# Mutations in a minibinder against methylated-DNA--protein-cysteine methyltransferase

The target is methylated-DNA--protein-cysteine methyltransferase from Actinomycetes.

Target sequence: MFASPIGPLRFVAGGAGLARVCFAGEPLLDDEPSDHPLAAQELTEYFAGTRRKFTVPLDLKGVTDFRASVLRELEKIPFGETTTYAELARAVGNPKAVRAVGSACATNPLPLFIPCHRVLRSDGQLGGYRGGVEAKRFLLRMEDIDV

Starting binder sequence: GHYRKLSAAELARFNEIIVEAQKQMRDVFAKSLEVAEAKGYDVDEVNRVAMDAAFDLLQTGKEAKKRGVSRAELRAGLNRALDKAIEYLARLRQ

Predicted structure:
């Protein structure tokens, strides 16, 4: 368990790297939690304001091609910047798929490491976040985004 | 205000001090969450205090680096943020 400013987190390792980050109350099902020292170190530095990019290898095995394409575009959003769901849909080459992009964000297995908190609605409102709206607001404020 | 530019070496030392303060804060809140869950205290309020405290530490570190304060002044500011959170958590346990 990693005690974070946005609540306790659990890590699940996969064969190629970190596979899941789970918020408080989310079921692990058959997965075993992992002490992931590199992930814990990098999140500590991130919350301290001394790290803006992660180096932790990620394991996306079993993620569908469309979801994977959304997650890879999410990884490109820099610290302190945002995009919208509509722009993300365009970036993955399917401008009509705004709801599907939103669903891919909502089911992101690796929040924080894949920065789905940096995606806003076109009107500037937060939208949803698997860790809760207050967690999303905290992360954006920490990154100097006024929300 | 007066601002001093820190060298790269001084910034690295400041970052080490700030990261250590974040580790201390996390240890405090990990313990407080265990107690809150065991005794049925409001876990959401403990989490809210954790958010406020982490933001206070972050802003303290940013301002200290921006102004180029002494390391003693940095440590004092970080300790004030930690003490404030600890005092608030003590009141929640009443």
């Amino acid at each position: 368990m990693f005690a974070s400013p946005i609540g306790p987190l659990r890590f699940v390792a996969g064969g190629a790297g970190l596979a899941r980050v789970c918020f408080a109350g989310e079921p692990l099902l058959d997965d075993e939690p992992s002490d992931h020292p590199l992930a814990a170190q990098e999140l500590t530095e991130y919350f301290a304001g001394t790290r803006r990019k992660f180096t932790v290898p990620l394991d996306l095995k079993g993620v569908t091609d469309f979801r994977a394409s959304v997650l890879r575009e999410l990884e490109k959003i820099p610290f302190g910047e945002t995009t919208t769901y509509a722009e993300l849909a365009r970036a993955v080459g399917n401008p009509k798929a705004v709801r599907a992009v939103g669903s891919a964000c909502a089911t992101n297995p690796l929040p924080l490491f894949i920065p789905c908190h940096r995606v806003l609605r076109s009107d500037g409102q937060l939208g949803g976040y698997r860790g809760g709206v207050e967690a999303k607001r905290f992360l954006l404020r920490m990154e100097d985004i006024d929300v | 205000g007066h601002y001093r530019k820190l060298s790269a070496a001084e910034l690295a030392r400041f970052n080490e001090i700030i990261v250590e303060a974040q580790k201390q804060m996390r240890d405090v809140f990990a313990k407080s969450l265990e107690v809150a869950e065991a005794k049925g205290y409001d876990v959401d309020e403990v989490n809210r205090v954790a958010m406020d405290a982490a933001f206070d530490l972050l802003q303290t570190g940013k301002e200290a680096k921006k102004r180029g304060v002494s390391r003693a002044e940095l440590r004092a500011g970080l300790n004030r943020a930690l003490d404030k959170a600890i005092e608030y958590l003590a009141r929640l346990r009443q």

All structures and binding effects described here are computed predictions, and none has been measured.

## Step 1: N15Y

The starting design is our first parent sequence, and its N15, in helix 1, rests against target T50. Swapped into the parent, N15Y severely impairs predicted binding. The variant has no reliable placement on the target, so we can only infer that an aromatic ring is too bulky here.

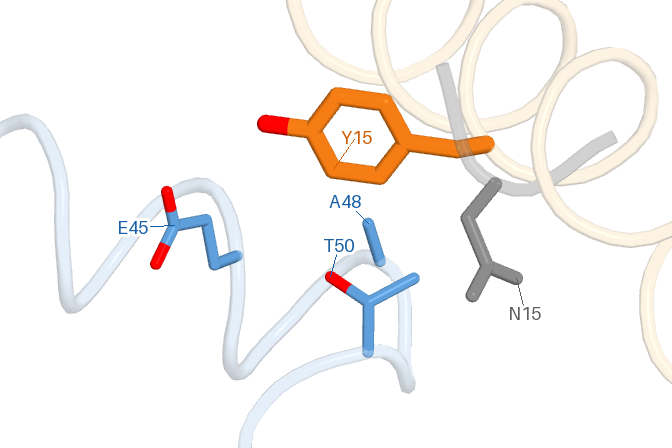
N15Y near target E45, A48 and T50, with the old side chain gray, the new one orange and target residues blue. Here and below, any dashes link polar atoms that lie close in one sampled model; a bond that most other predictions lack is treated as absent in the text.

## Step 2: K62Y

Binder K62, in helix 2, forms a salt bridge with target D144. With K62Y, predicted affinity falls far below the parent's. The complex cannot be modelled with confidence, but tyrosine has no positive charge to offer the aspartate, which is a likely cause.

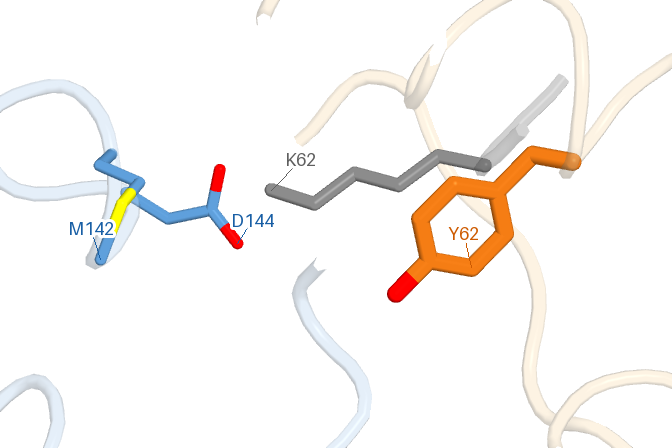
K62Y overlaid on the parent's pose, with target M142 and D144.

## Step 3: N15Q

Let's talk about N15Q, which lengthens the binder side chain touching target T50 by one methylene. It hurts predicted binding badly, and no dependable pose emerges. Since glutamine keeps the amide group, length seems to matter at this position.

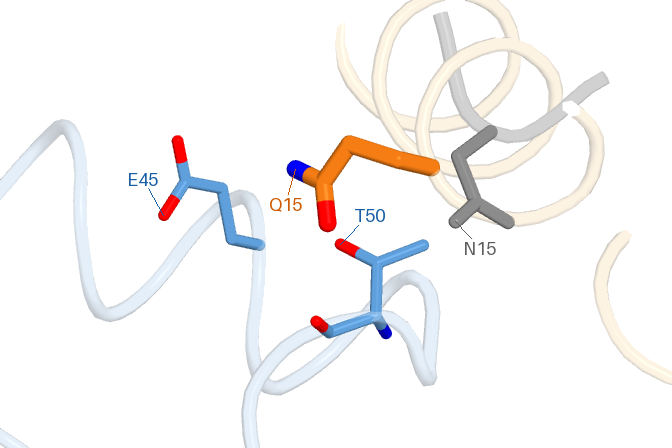
N15Q overlaid on the parent's pose, with target E45 and T50.

## Step 4: M51Y

Binder M51, in helix 2, lies against the nonpolar target residues I6, A135 and F138. Placed in the parent sequence, M51Y sharply weakens predicted binding. The bound arrangement is uncertain, but a rigid ring with a polar tip may be unable to fit where flexible methionine does.

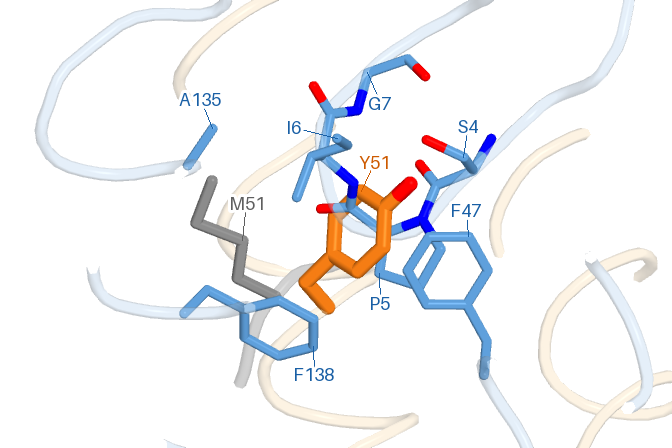
M51Y overlaid on the parent's pose, with target residues including I6, A135 and F138.

## Step 5: I86R

Binder I86 sits in helix 3 and makes no consistent contact with the target. With I86R, predicted affinity improves, and the mutation joins the parent sequence.

Arginine makes no consistent contact either, so direct contacts do not explain the gain. An effect on the binder's own fold or overall charge is possible.

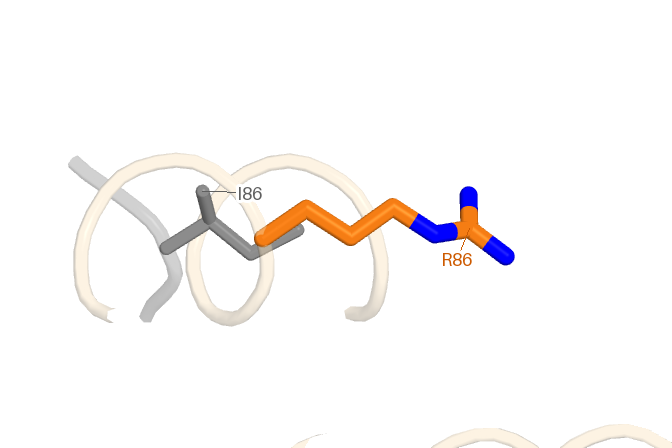
I86R, with no target residue near enough to be drawn.

## Step 6: A54E

Consider A54E, in helix 2, where the binder's small alanine touches target P5. It hurts predicted binding and is not kept.

The glutamate contacts target P5 and F138, and the binder shifts. Binder R26 reaches target P5 and binder L58 reaches target A48, while binder I18 leaves target A48 and binder V19 leaves target E45 and T50. Making room for a larger, charged residue on a nonpolar patch appears to pull part of helix 1 away.

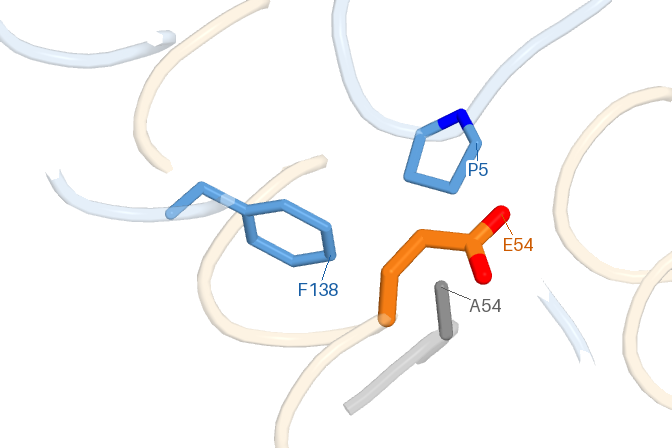
A54E with target P5 and F138.

## Step 7: N47S

Binder N47, in helix 2, only grazes target P5, G7 and P8. Introduced into the parent sequence, N47S boosts predicted binding and is carried forward with I86R.

Serine just brushes target P5 and G7, and the new contacts arise elsewhere: binder F29 and A50 settle against target P5, and binder A54 against target F138. A smaller side chain may let helices 1 and 2 close more snugly around this target loop.

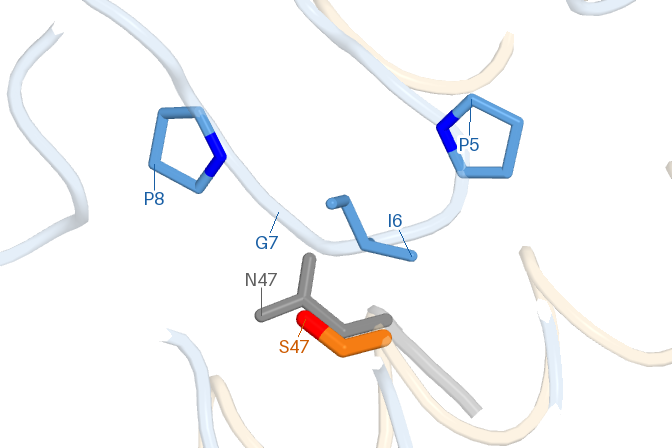
N47S with target P5, I6, G7 and P8.

## Step 8: M51H

In the current parent sequence, binder M51 touches target I6, E134 and F138. With M51H, predicted affinity is greatly diminished.

Histidine retains only target F138. Binder L33 picks up target M1, but the packing gained in step 7 by binder F29, A50 and A54 disappears. The polar ring probably lacks the reach and hydrophobic surface that let methionine span from the target's loop to its helix.

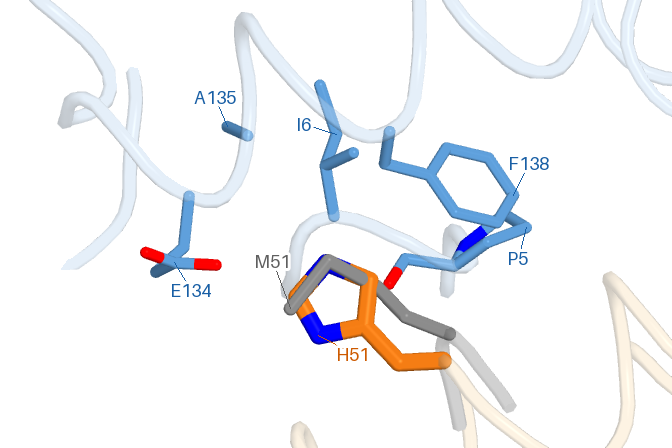
M51H with target residues including I6, E134 and F138.

## Step 9: V19I

Now take V19I, in helix 1, where the binder's valine meets target E45 and T50. It leaves predicted binding about the same, and the parent keeps valine. Isoleucine touches the same residues, suggesting that either β-branched side chain serves and the extra carbon adds little.

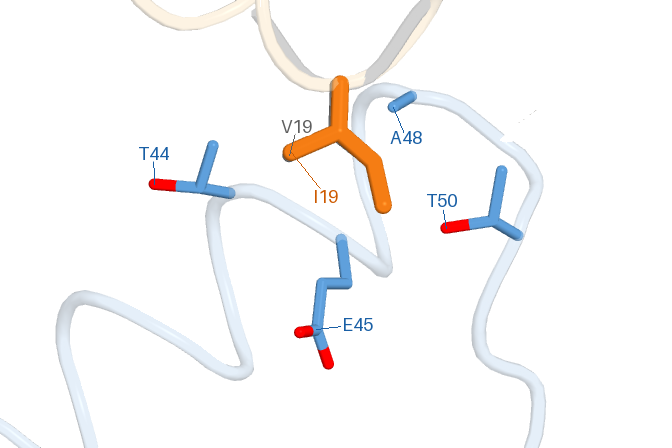
V19I with target T44, E45, A48 and T50.

## Step 10: L58W

Binder L58, in helix 2, makes a hydrophobic contact with target M142. Swapped into the parent sequence, L58W strongly impairs predicted binding.

Tryptophan still touches target M142, but the binder moves, separating its I18 from target A48 and its V19 from target E45 and T50. The same losses accompany A54E, which suggests that extra bulk on this face of helix 2 levers helix 1 out of place.

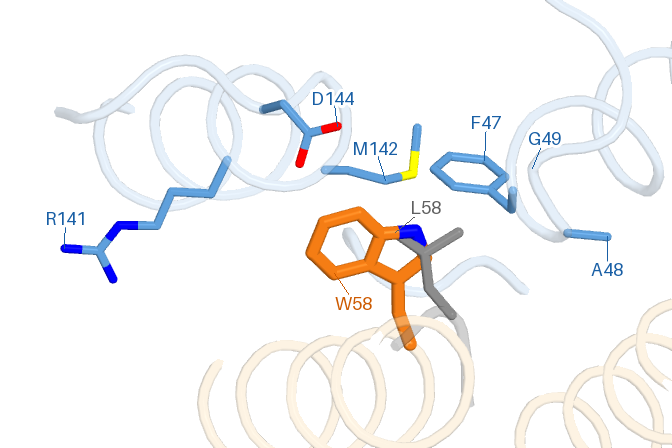
L58W with target residues including F47, A48 and M142.

## Step 11: N15D

N15D puts a carboxylate in place of the binder amide beside target T50. Predicted affinity stays roughly at the parent's level, and asparagine remains in the parent sequence.

Aspartate preserves the contact with target T50. It is nearly the same size as asparagine, so comparison with tyrosine and glutamine suggests that size matters more than charge here.

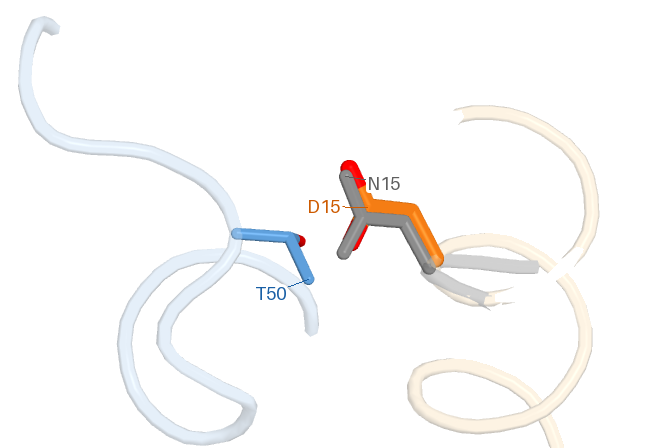
N15D with target T50.

## Step 12: N15W

Let's turn to N15W, which gives the same binder position next to target T50 an indole ring. It hurts predicted binding severely.

Tryptophan itself still touches target T50, but binder V19 no longer does. Farther away, binder F29 loses target P5 and binder F55 loses target F138. The ring likely disturbs how the whole binder sits, consistent with a preference for short side chains at position 15.

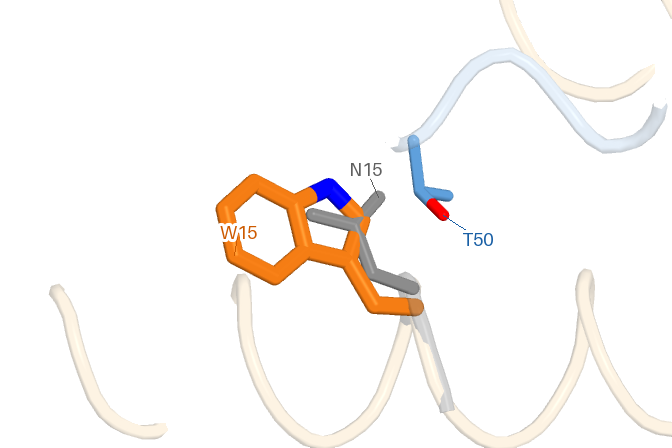
N15W with target T50.

## Step 13: M51I

We return to binder M51 and its contacts with target I6, E134 and F138. Placed in the parent sequence, M51I greatly weakens predicted binding, and the variant finds no convincing pose.

Isoleucine is hydrophobic and similar in volume, so those properties alone seem insufficient. Together with the tyrosine and histidine results, this points to methionine's flexible, unbranched shape.

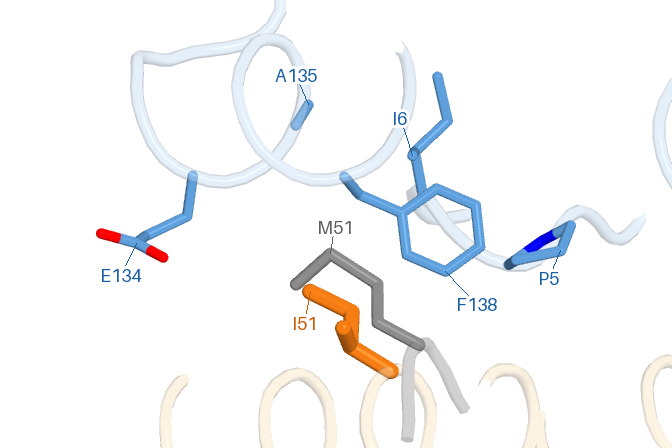
M51I with target residues including I6, E134 and F138.

## Step 14: L33V

Binder L33, in helix 1, leans on target P8. With L33V, predicted affinity drops relative to the parent, so leucine stays.

Valine still reaches target P8, but binder F29, one turn away, loses target P5. The shorter side chain may support that neighbor less well, and valine is also generally less favorable in a helix.

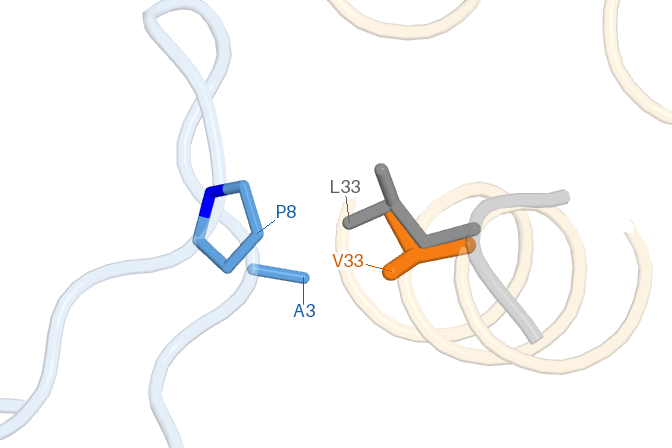
L33V with target A3 and P8.

## Step 15: R26E

Consider R26E, a charge reversal in helix 1, where the binder's arginine lies against target F2 and A3 and hydrogen-bonds to target T44. It helps predicted binding and enters the parent sequence.

Glutamate gives up target A3, keeps target F2, and now packs against target T44 as well as hydrogen-bonding to it. Binder K23 also gains a hydrogen bond to target Q41. The carboxylate is a good acceptor for a threonine hydroxyl, and it may help orient that lysine, which is one helical turn away.

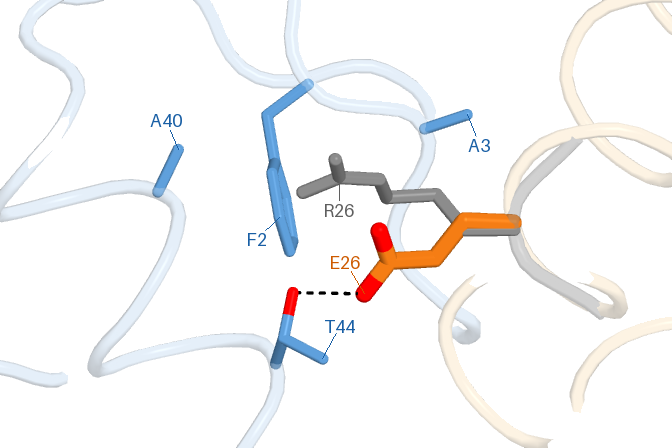
R26E with target F2, A3, A40 and T44.

## The combined design: R26E, N47S and I86R

The best design in the series carries R26E, N47S and I86R. It is predicted to bind far better than the start, and its interface is modelled with confidence.

Final binder sequence: GHYRKLSAAELARFNEIIVEAQKQMEDVFAKSLEVAEAKGYDVDEVSRVAMDAAFDLLQTGKEAKKRGVSRAELRAGLNRALDKAREYLARLRQ

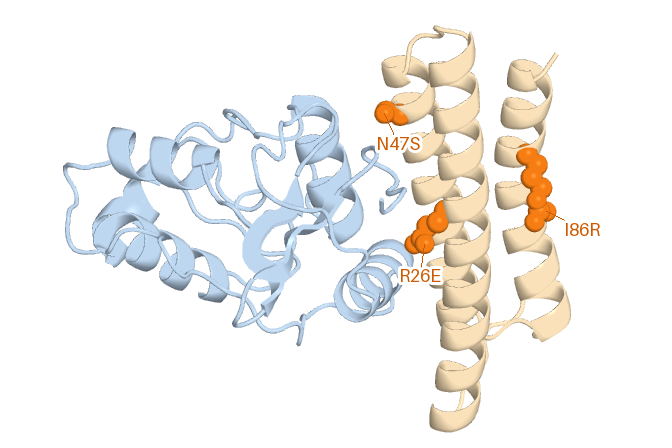
The whole final complex, with the target pale blue, the binder pale orange and the side chains changed by R26E, N47S and I86R as orange spheres.

## What this target wants from a binder

On binder helix 2, the predictions favor a closely fitted nonpolar face. Flexible M51 spans target I6, E134 and F138, small A50 and A54 meet target P5, F55 covers target F138 and R141, and L58 touches target M142. Flanking this face, they favor a small serine at position 47 and a positive charge at 62, opposite target D144.

On binder helix 1, they favor a short asparagine or aspartate at 15 and valine or isoleucine at 19, both beside target T50. Glutamate is preferred to arginine at 26, against target T44, and leucine to valine at 33, against target P8. Binder I18, Q22, K23 and F29 complete the modelled interface, although, like A50 and F55, they are not varied here. Away from the interface, arginine is favored over isoleucine at 86 for reasons that remain unclear.

The predictions argue against longer or aromatic side chains at binder position 15, rings or β-branching at 51, glutamate at 54, tryptophan at 58 and tyrosine at 62. Overall, they favor side chains that fit their own site while leaving both helices seated on the target.